The target is a GNAT family N-acetyltransferase from Nonomuraea.

Target sequence: MRQVIAMLEGLRDSAEFTWMSLAATPGTAPGTAPSTVPPSEVGWLDGDAEPEIKALLAGDAPSSYAVPGASGVRRWAGVRVGDELAAVAADAWSAPSVGLLAGVATAARFRGRGLAERVCGWMSSQLVAAHGRAALMVDDVNTAAIKVYERIGYRRLPVLACHVAAPGRHVTAT

Starting binder sequence: MRRFELDSPFSSKFEKAKEKLTERVDDVLEKLGLGYSYAIYEAEGKLRLILFDEESAEEVVAIAKSMRKYGFFRFR

The two are predicted to dock like this:
Amino acid sequence: MRQVIAMLEGLRDSAEFTWMSLAATPGTAPGTAPSTVPPSEVGWLDGDAEPEIKALLAGDAPSSYAVPGASGVRRWAGVRVGDELAAVAADAWSAPSVGLLAGVATAARFRGRGLAERVCGWMSSQLVAAHGRAALMVDDVNTAAIKVYERIGYRRLPVLACHVAAPGRHVTAT
Amino acid sequence: MRRFELDSPFSSKFEKAKEKLTERVDDVLEKLGLGYSYAIYEAEGKLRLILFDEESAEEVVAIAKSMRKYGFFRFR
């Protein structure tokens, strides 16, 4: 794909993401740390959770395109540790034939406990059940998240997006 | 090699530029002997190109149409 971009004058590789796809129900993630407050079950969050979701995204995934109340962001799943919302994921812009996982965030103090994997695995199971498959986009540099998605059963598909730059008069079309 | 059309309310502004880019992409794919699929679309007042293979085509196009339906269209 980059060979094509190199031969097209005025194009730039603007995509630093990986497309990942899942066509089978995820396996069960292993649980548990007994010496801390145990996390809740993963489940759908209601509208009362929107302020907590926004706060989590602002602190831990500020570049997320999926935010509560945005058009096409249908619903949120999450897990709590005590009263705190610890990790979330969104069902956003899902098509009839493929569900889209977006808006993944884990609070910094709760990282390293497998909570993102639990939320994303649960949501991916819901999307596969509803749509037959699930997909997501993840930054190429986010190797930790890519490993989580691979453990759930996602695999990478070749997709490349780019911008058309205007080469004349220092005008930029980014 | 397939070109997919993603409807855009701003496409008339870039119609000639889209046609020129389409011809150029087709020429390059033919010269390289590559079977990639693609779409050319308008987002945020700019022309964009997305390349994908046959395996990813159906789901990428389906998500792109869903995003456009909701007034959101980004692959970053």

All structures here are computed, and so is every verdict on whether a change strengthens binding, weakens it or leaves it alone; nothing is measured.

What does L51A do to the starting design? Leu51, in the binder's second strand, rests against the target's Met1, Val4 and Ile5, and its backbone hydrogen-bonds to that of the target's Leu160.

The change is predicted to destabilize the complex greatly, and the starting design remains the running best. The variant has no reliably modelled binding position. Alanine can still make backbone hydrogen bonds, so the likely cost is the loss of nonpolar bulk against the target's N-terminal residues.

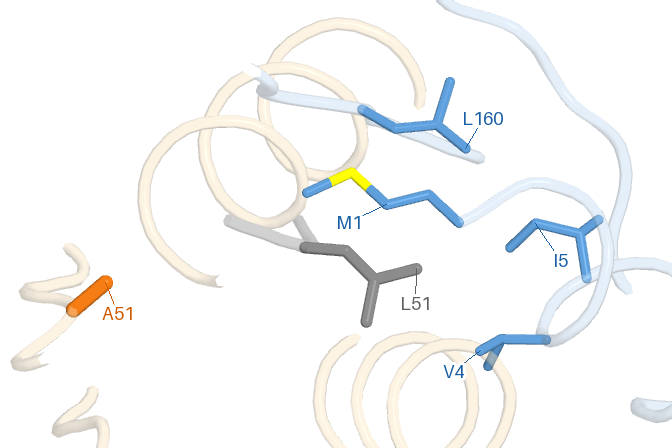
L51A, with the variant laid onto the earlier design's pose, shows the old side chain in gray, the new one in orange and the target's Met1, Val4, Ile5 and Leu160 in blue. The close-ups each come from a single predicted structure, whose polar contacts are dashed; a bond that most other predictions lack is treated as absent in the text.

How does the binder fare with E55A? Glu55, in its second helix, forms a salt bridge with the target's Arg155 and lies against the target's Leu157.

A large destabilization is predicted, so the change is dropped. The binder cannot be placed with confidence. Alanine has neither the charge to pair with arginine nor the length to cover leucine, and either loss could matter.

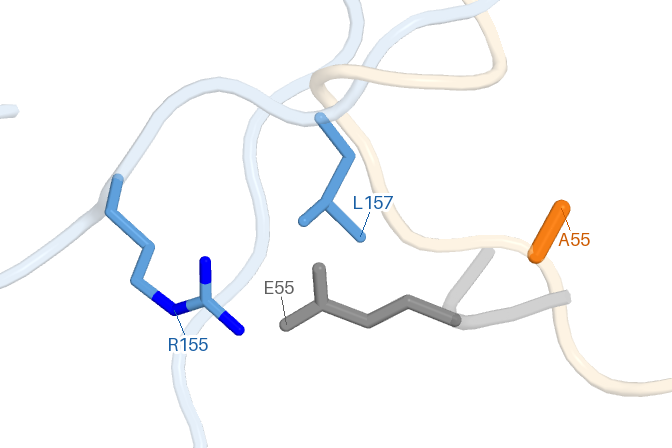
E55A is shown by the target's Arg155 and Leu157, with the variant laid onto the earlier design's pose.

What follows from S66L? Ser66, farther along the binder's second helix, hydrogen-bonds to the backbone of the target's Trp93 and Ser94 and touches the target's Ala95.

This step is predicted to destabilize the complex severely and is not kept. Leucine only grazes the target's Trp93. The binder's Ser56 and Ile63 lose the target's Leu157 and Leu100, respectively, and the binder's Tyr70 loses its backbone hydrogen bond to the target's Ser71. A small hydroxyl-bearing residue probably suits this close approach to the target's backbone, where leucine adds bulk and has no side-chain hydrogen bond to offer.

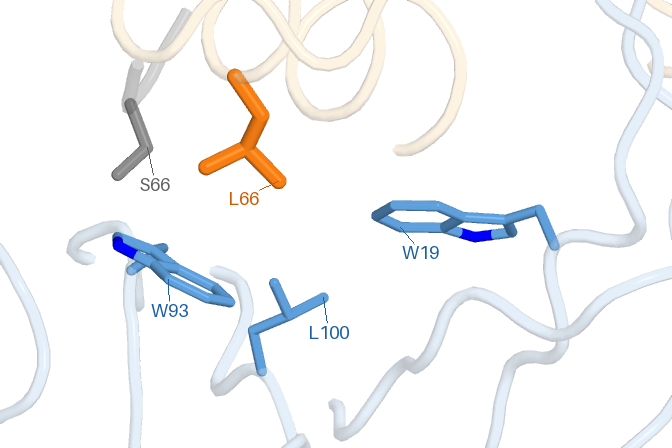
S66L appears with the target's Trp19, Trp93 and Leu100, with the old binder laid onto the new pose.

Does K31R make a difference? Lys31, in the binder's first helix, just brushes the target's Met7.

Predicted stability is essentially unchanged, and the running best keeps lysine. Arginine makes the same faint contact, as might be expected when one long, positive side chain replaces another at the edge of an interface.

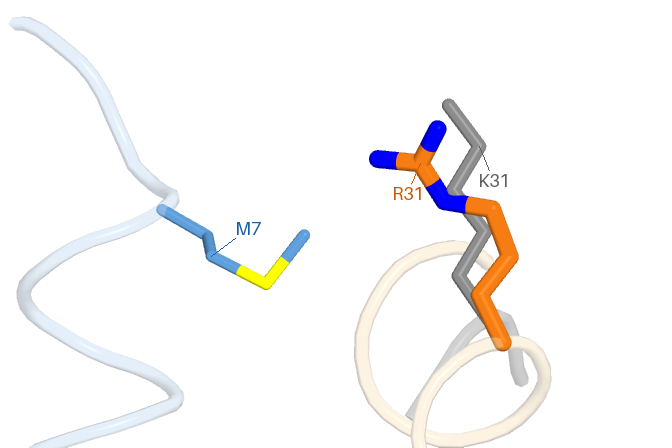
K31R is drawn beside the target's Met7.

What happens with E59M? Glu59, in the binder's second helix, hydrogen-bonds to the target's Trp19 and Ser21, lies against its Trp19 and Val98, and forms a salt bridge with its Arg133.

The complex is predicted to be about as stable as before, so glutamate stays. Methionine gives up the polar bonds but nestles against the target's Ser21, Val98 and Arg133. The binder's Glu58 gains a hydrogen bond to the target's Ser97 and the binder's Phe52 reaches the target's Val159, while some nonpolar contacts elsewhere lapse. A long, flexible side chain can apparently fill this site without a charge.

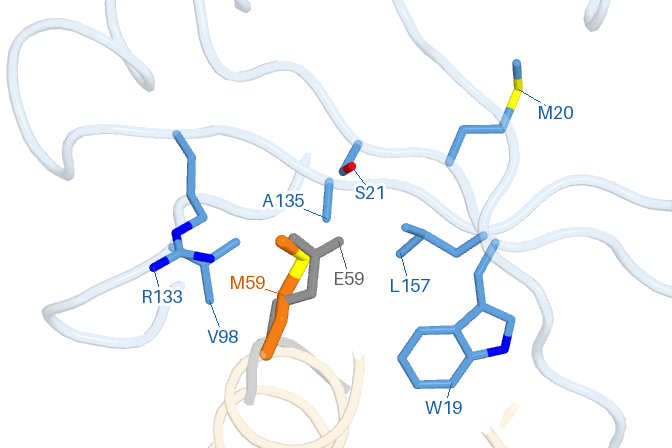
E59M is shown among target residues including Trp19, Ser21, Val98 and Arg133.

How do E59Y, Y70P and R74H act together? The binder's Glu59 has the polar and nonpolar contacts just described. Its Tyr70, late in the second helix, lies against the target's Ser71, Gly72 and Trp93, with a backbone hydrogen bond to that serine. Its Arg74, in the following loop, leans on the target's Tyr65.

The trio is predicted to destabilize the complex sharply and is discarded. Tyr59 touches the target's Val98 and hydrogen-bonds to its Arg133, but the binder's Pro70 and His74 find no lasting partners. Proline removes an aromatic surface and may disturb the helix, though no single change can be blamed.

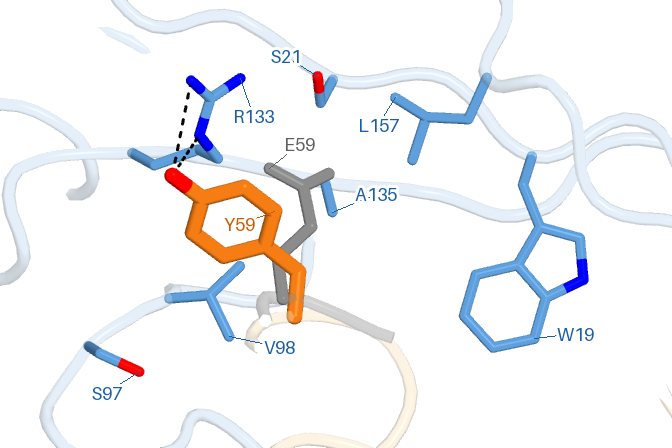
E59Y is drawn with target residues including Trp19, Ser21, Val98 and Arg133.

What about L51Y, E55W and Y70K? In the binder, Leu51 meets the target's Met1, Val4, Ile5 and Leu160; Glu55 meets the target's Arg155 and Leu157; and Tyr70 meets the target's Ser71, Gly72 and Trp93.

The prediction is a much less stable complex, and the starting design is still the running best. No trustworthy binding arrangement emerges. Tyrosine may crowd the leucine's site, tryptophan cannot form the salt bridge, and lysine lacks a ring, but this step cannot separate those effects.

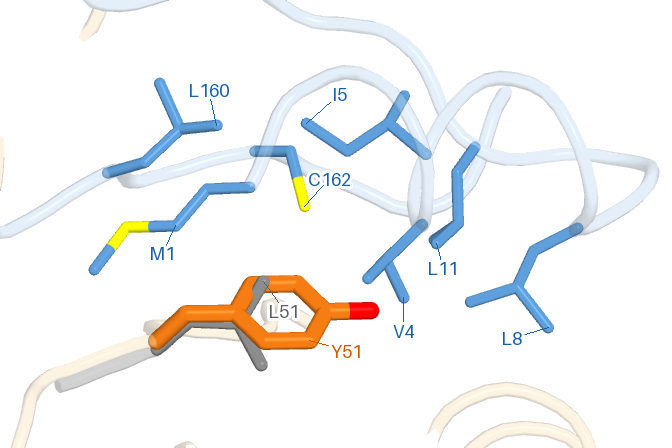
L51Y is shown near target residues including Met1, Val4, Ile5 and Leu160.

What is the effect of D53P? Asp53, at the end of the binder's second strand, sits against the target's Pro158.

This change is predicted to stabilize the complex, and the variant becomes the running best. Proline keeps the same partner. The binder's Glu59 and Met67 gain contact with the target's Ala135 and Met137, respectively, while the binder's Tyr36 and Leu51 lose some contact with the target's N-terminal residues. The contacts alone do not explain the gain. Proline may stiffen the passage from strand to helix, and it puts a nonpolar ring against the target's own proline.

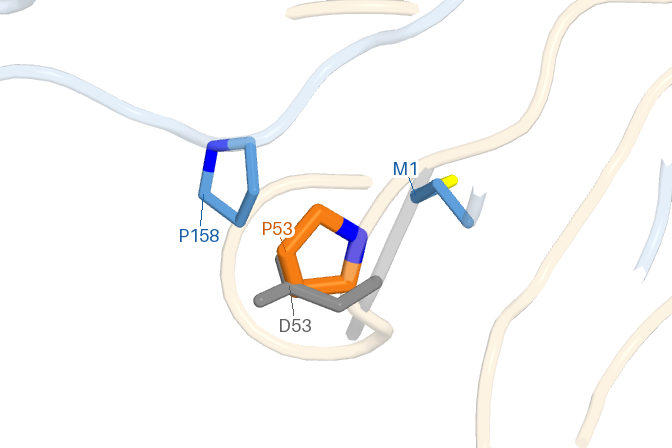
D53P is drawn with the target's Met1 and Pro158.

With Pro53 in place, what does E59N do? The binder's Glu59 hydrogen-bonds to the target's Trp19 and Ser21, pairs with its Arg133, and touches its Val98 and Ala135.

Asparagine is predicted to destabilize the complex heavily and is set aside. The binder's placement becomes uncertain. Since uncharged methionine is tolerated in the starting design, lost charge is unlikely to be the whole reason. Asparagine is also shorter, and probably can neither reach the same polar partners nor make up for them with nonpolar contact.

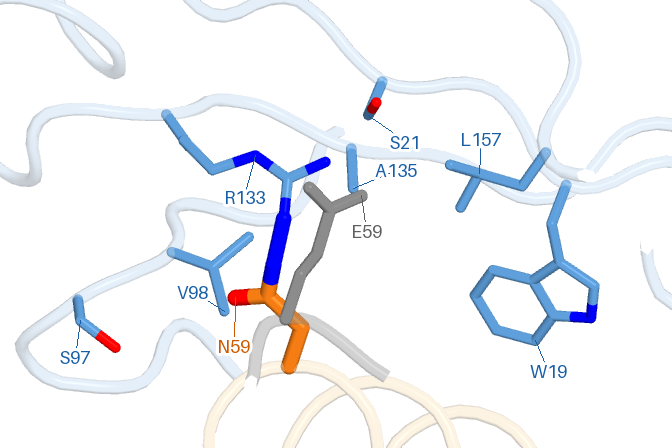
E59N appears among target residues including Trp19, Ser21, Val98 and Arg133.

How does the complex respond to E59D, V60A and S66I? All three lie in the binder's second helix: Glu59 engages the target's Trp19, Ser21 and Arg133, Val60 touches the target's Trp19, and Ser66 bonds to the backbone of the target's Trp93 and Ser94.

Together they are predicted to destabilize it greatly, and none is carried forward. The binder settles in a different position. Its Asp59 keeps the bonds to the target's Ser21 and Arg133, but neither that residue nor Ala60 holds on to the target's Trp19. The binder's Ile66 meets the target's Leu100 in place of the backbone bonds, and its Ile63 and Met67 lose nonpolar contacts. The result echoes S66L, although the shortened side chains may contribute too. A retained salt bridge is evidently not enough.

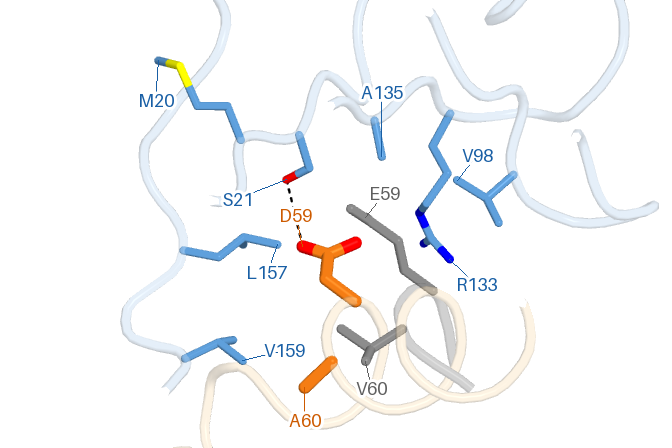
E59D and V60A are shown with target residues including Ser21, Arg133, Leu157 and Val159.

What comes of K46E, K69R and F72I? Lys46, in the binder's second strand, lightly touches the target's His163 and Val164. Lys69, in its second helix, has no consistent target partner, and Phe72, in its C-terminal loop, lies against the target's Tyr65 and Trp93.

The combination is predicted to stabilize the complex, so all three changes join Pro53 in the running best. The binder's Glu46 hydrogen-bonds to the target's His163, its Arg69 remains unengaged, and its Ile72 keeps both aromatic partners. The new hydrogen bond beside the paired strands is a plausible contributor, but no variant isolates it.

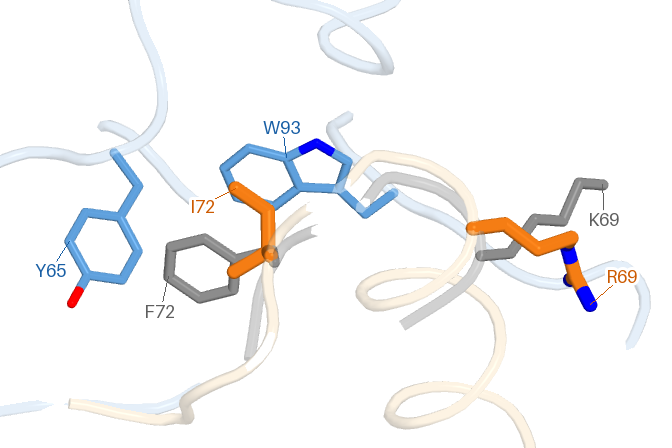
F72I and K69R are drawn with the target's Tyr65 and Trp93.

Where do R24Y, E58S and V60S lead? Arg24, in the binder's first helix, lies along the target's Leu8 and Glu9 and hydrogen-bonds to that glutamate's backbone. In the binder's second helix, Glu58 skims the target's Ser97 and Val60 touches the target's Trp19.

Predicted stability falls steeply, and the running best stands. The binder's Tyr24 keeps the target's Leu8 but bonds to the backbone of the target's Met7 instead. The binder's Ser58 has no stable contact, while its Ser60 still meets the target's Trp19. The binder's Val28 and Glu59 also lose the target's Val4 and Ala135, respectively. Serine favors helices less than glutamate and is more polar than valine, which may matter, but the cause remains unresolved.

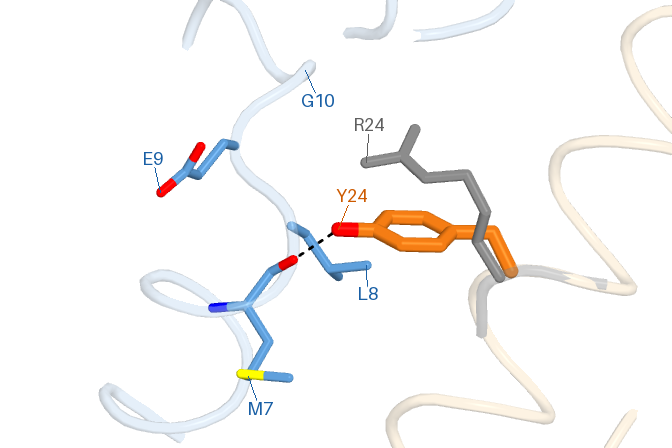
R24Y is shown beside the target's Met7, Leu8, Glu9 and Gly10.

What do L51I, A62D and I72F bring? The binder's Leu51 touches the target's Met1 and Val4 and pairs with the backbone of its Leu160. Ala62, in the binder's second helix, grazes the target's Ala95, Ser97 and Val98, and the binder's Ile72 meets the target's Tyr65 and Trp93.

They are predicted neither to stabilize nor to destabilize the complex appreciably, and are not adopted. The binder's Ile51 keeps the target's Met1 and the strand pairing but loses the target's Val4. The binder's Asp62 hydrogen-bonds to the target's Ser97, and Phe72 has the same partners as the isoleucine it replaces. A leucine-sized aliphatic residue seems adequate at position 51, though gains and losses could be cancelling.

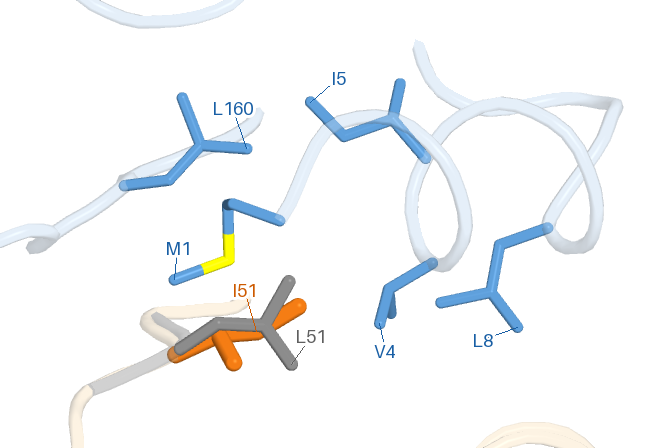
L51I is drawn with the target's Met1, Val4, Ile5, Leu8 and Leu160.

How does the design fare with V25M, A62Y and I72M? Val25, in the binder's first helix, touches the target's Leu8. The binder's Ala62 lies loosely by the target's Ala95, Ser97 and Val98, and its Ile72 sits against the target's Tyr65 and Trp93.

The complex is predicted to hold about as well as before, leaving the running best unaltered. The binder's Met25 reaches the target's Val4 as well as Leu8, its Tyr62 rests on the target's Ser97, and its Met72 keeps both aromatic partners. These sites appear to have room for varied side chains, and added contact need not add stability.

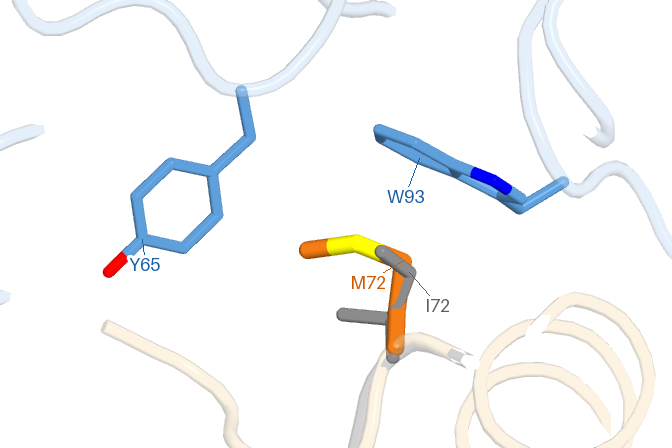
I72M appears with the target's Tyr65 and Trp93.

Does Y70F alter anything? The binder's Tyr70 lies against the target's Ser71, Gly72 and Trp93.

No real change in stability is predicted, and tyrosine is retained. Phenylalanine makes the same contacts, suggesting that the hydroxyl adds little and the ring does the work.

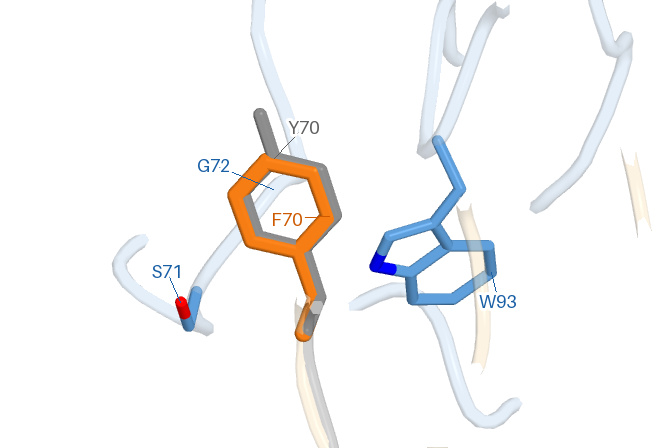
Y70F is shown with the target's Ser71, Gly72 and Trp93.

The best design overall carries K46E, D53P, K69R and F72I, and it is predicted to form a far more stable complex than the starting design, with a confidently modelled interface.

Final binder sequence: MRRFELDSPFSSKFEKAKEKLTERVDDVLEKLGLGYSYAIYEAEGELRLILFPEESAEEVVAIAKSMRRYGIFRFR

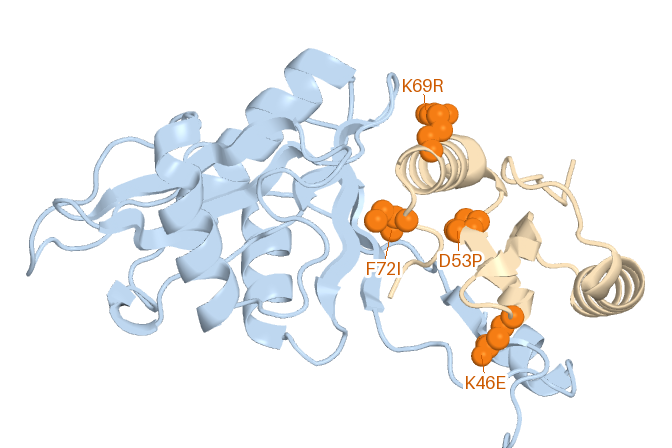
The whole final complex is shown with the target in pale blue, the binder in pale orange and the side chains that differ from the start as orange spheres.

For this target, the predictions favor a binder strand whose Leu47, Leu49 and Leu51 pair through their backbones with the target's Val164, Cys162 and Leu160. They favor a medium-sized aliphatic side chain at binder position 51, proline at 53 and, less certainly, glutamate at 46. Alongside, the binder's Val25, Val28, Leu29 and Leu32 provide a nonpolar face for the target's N-terminal residues, chiefly Val4, Met7 and Leu8.

On the binder's second helix, the predictions favor a long, flexible residue at 59, either glutamate or methionine, a small serine at 66 and an aromatic ring at 70. The binder's Val60, Ile63, Met67 and Phe75 cover the nonpolar surface around the target's Trp19, Trp93 and Met137, and binder position 72 appears to accept isoleucine, phenylalanine or methionine. Glu55 is worth keeping in the binder, although its salt bridge is not among the final design's contacts. The clearest things the predictions warn against are alanine at binder position 51 or 55, a short polar residue at 59 and a bulky nonpolar one at 66.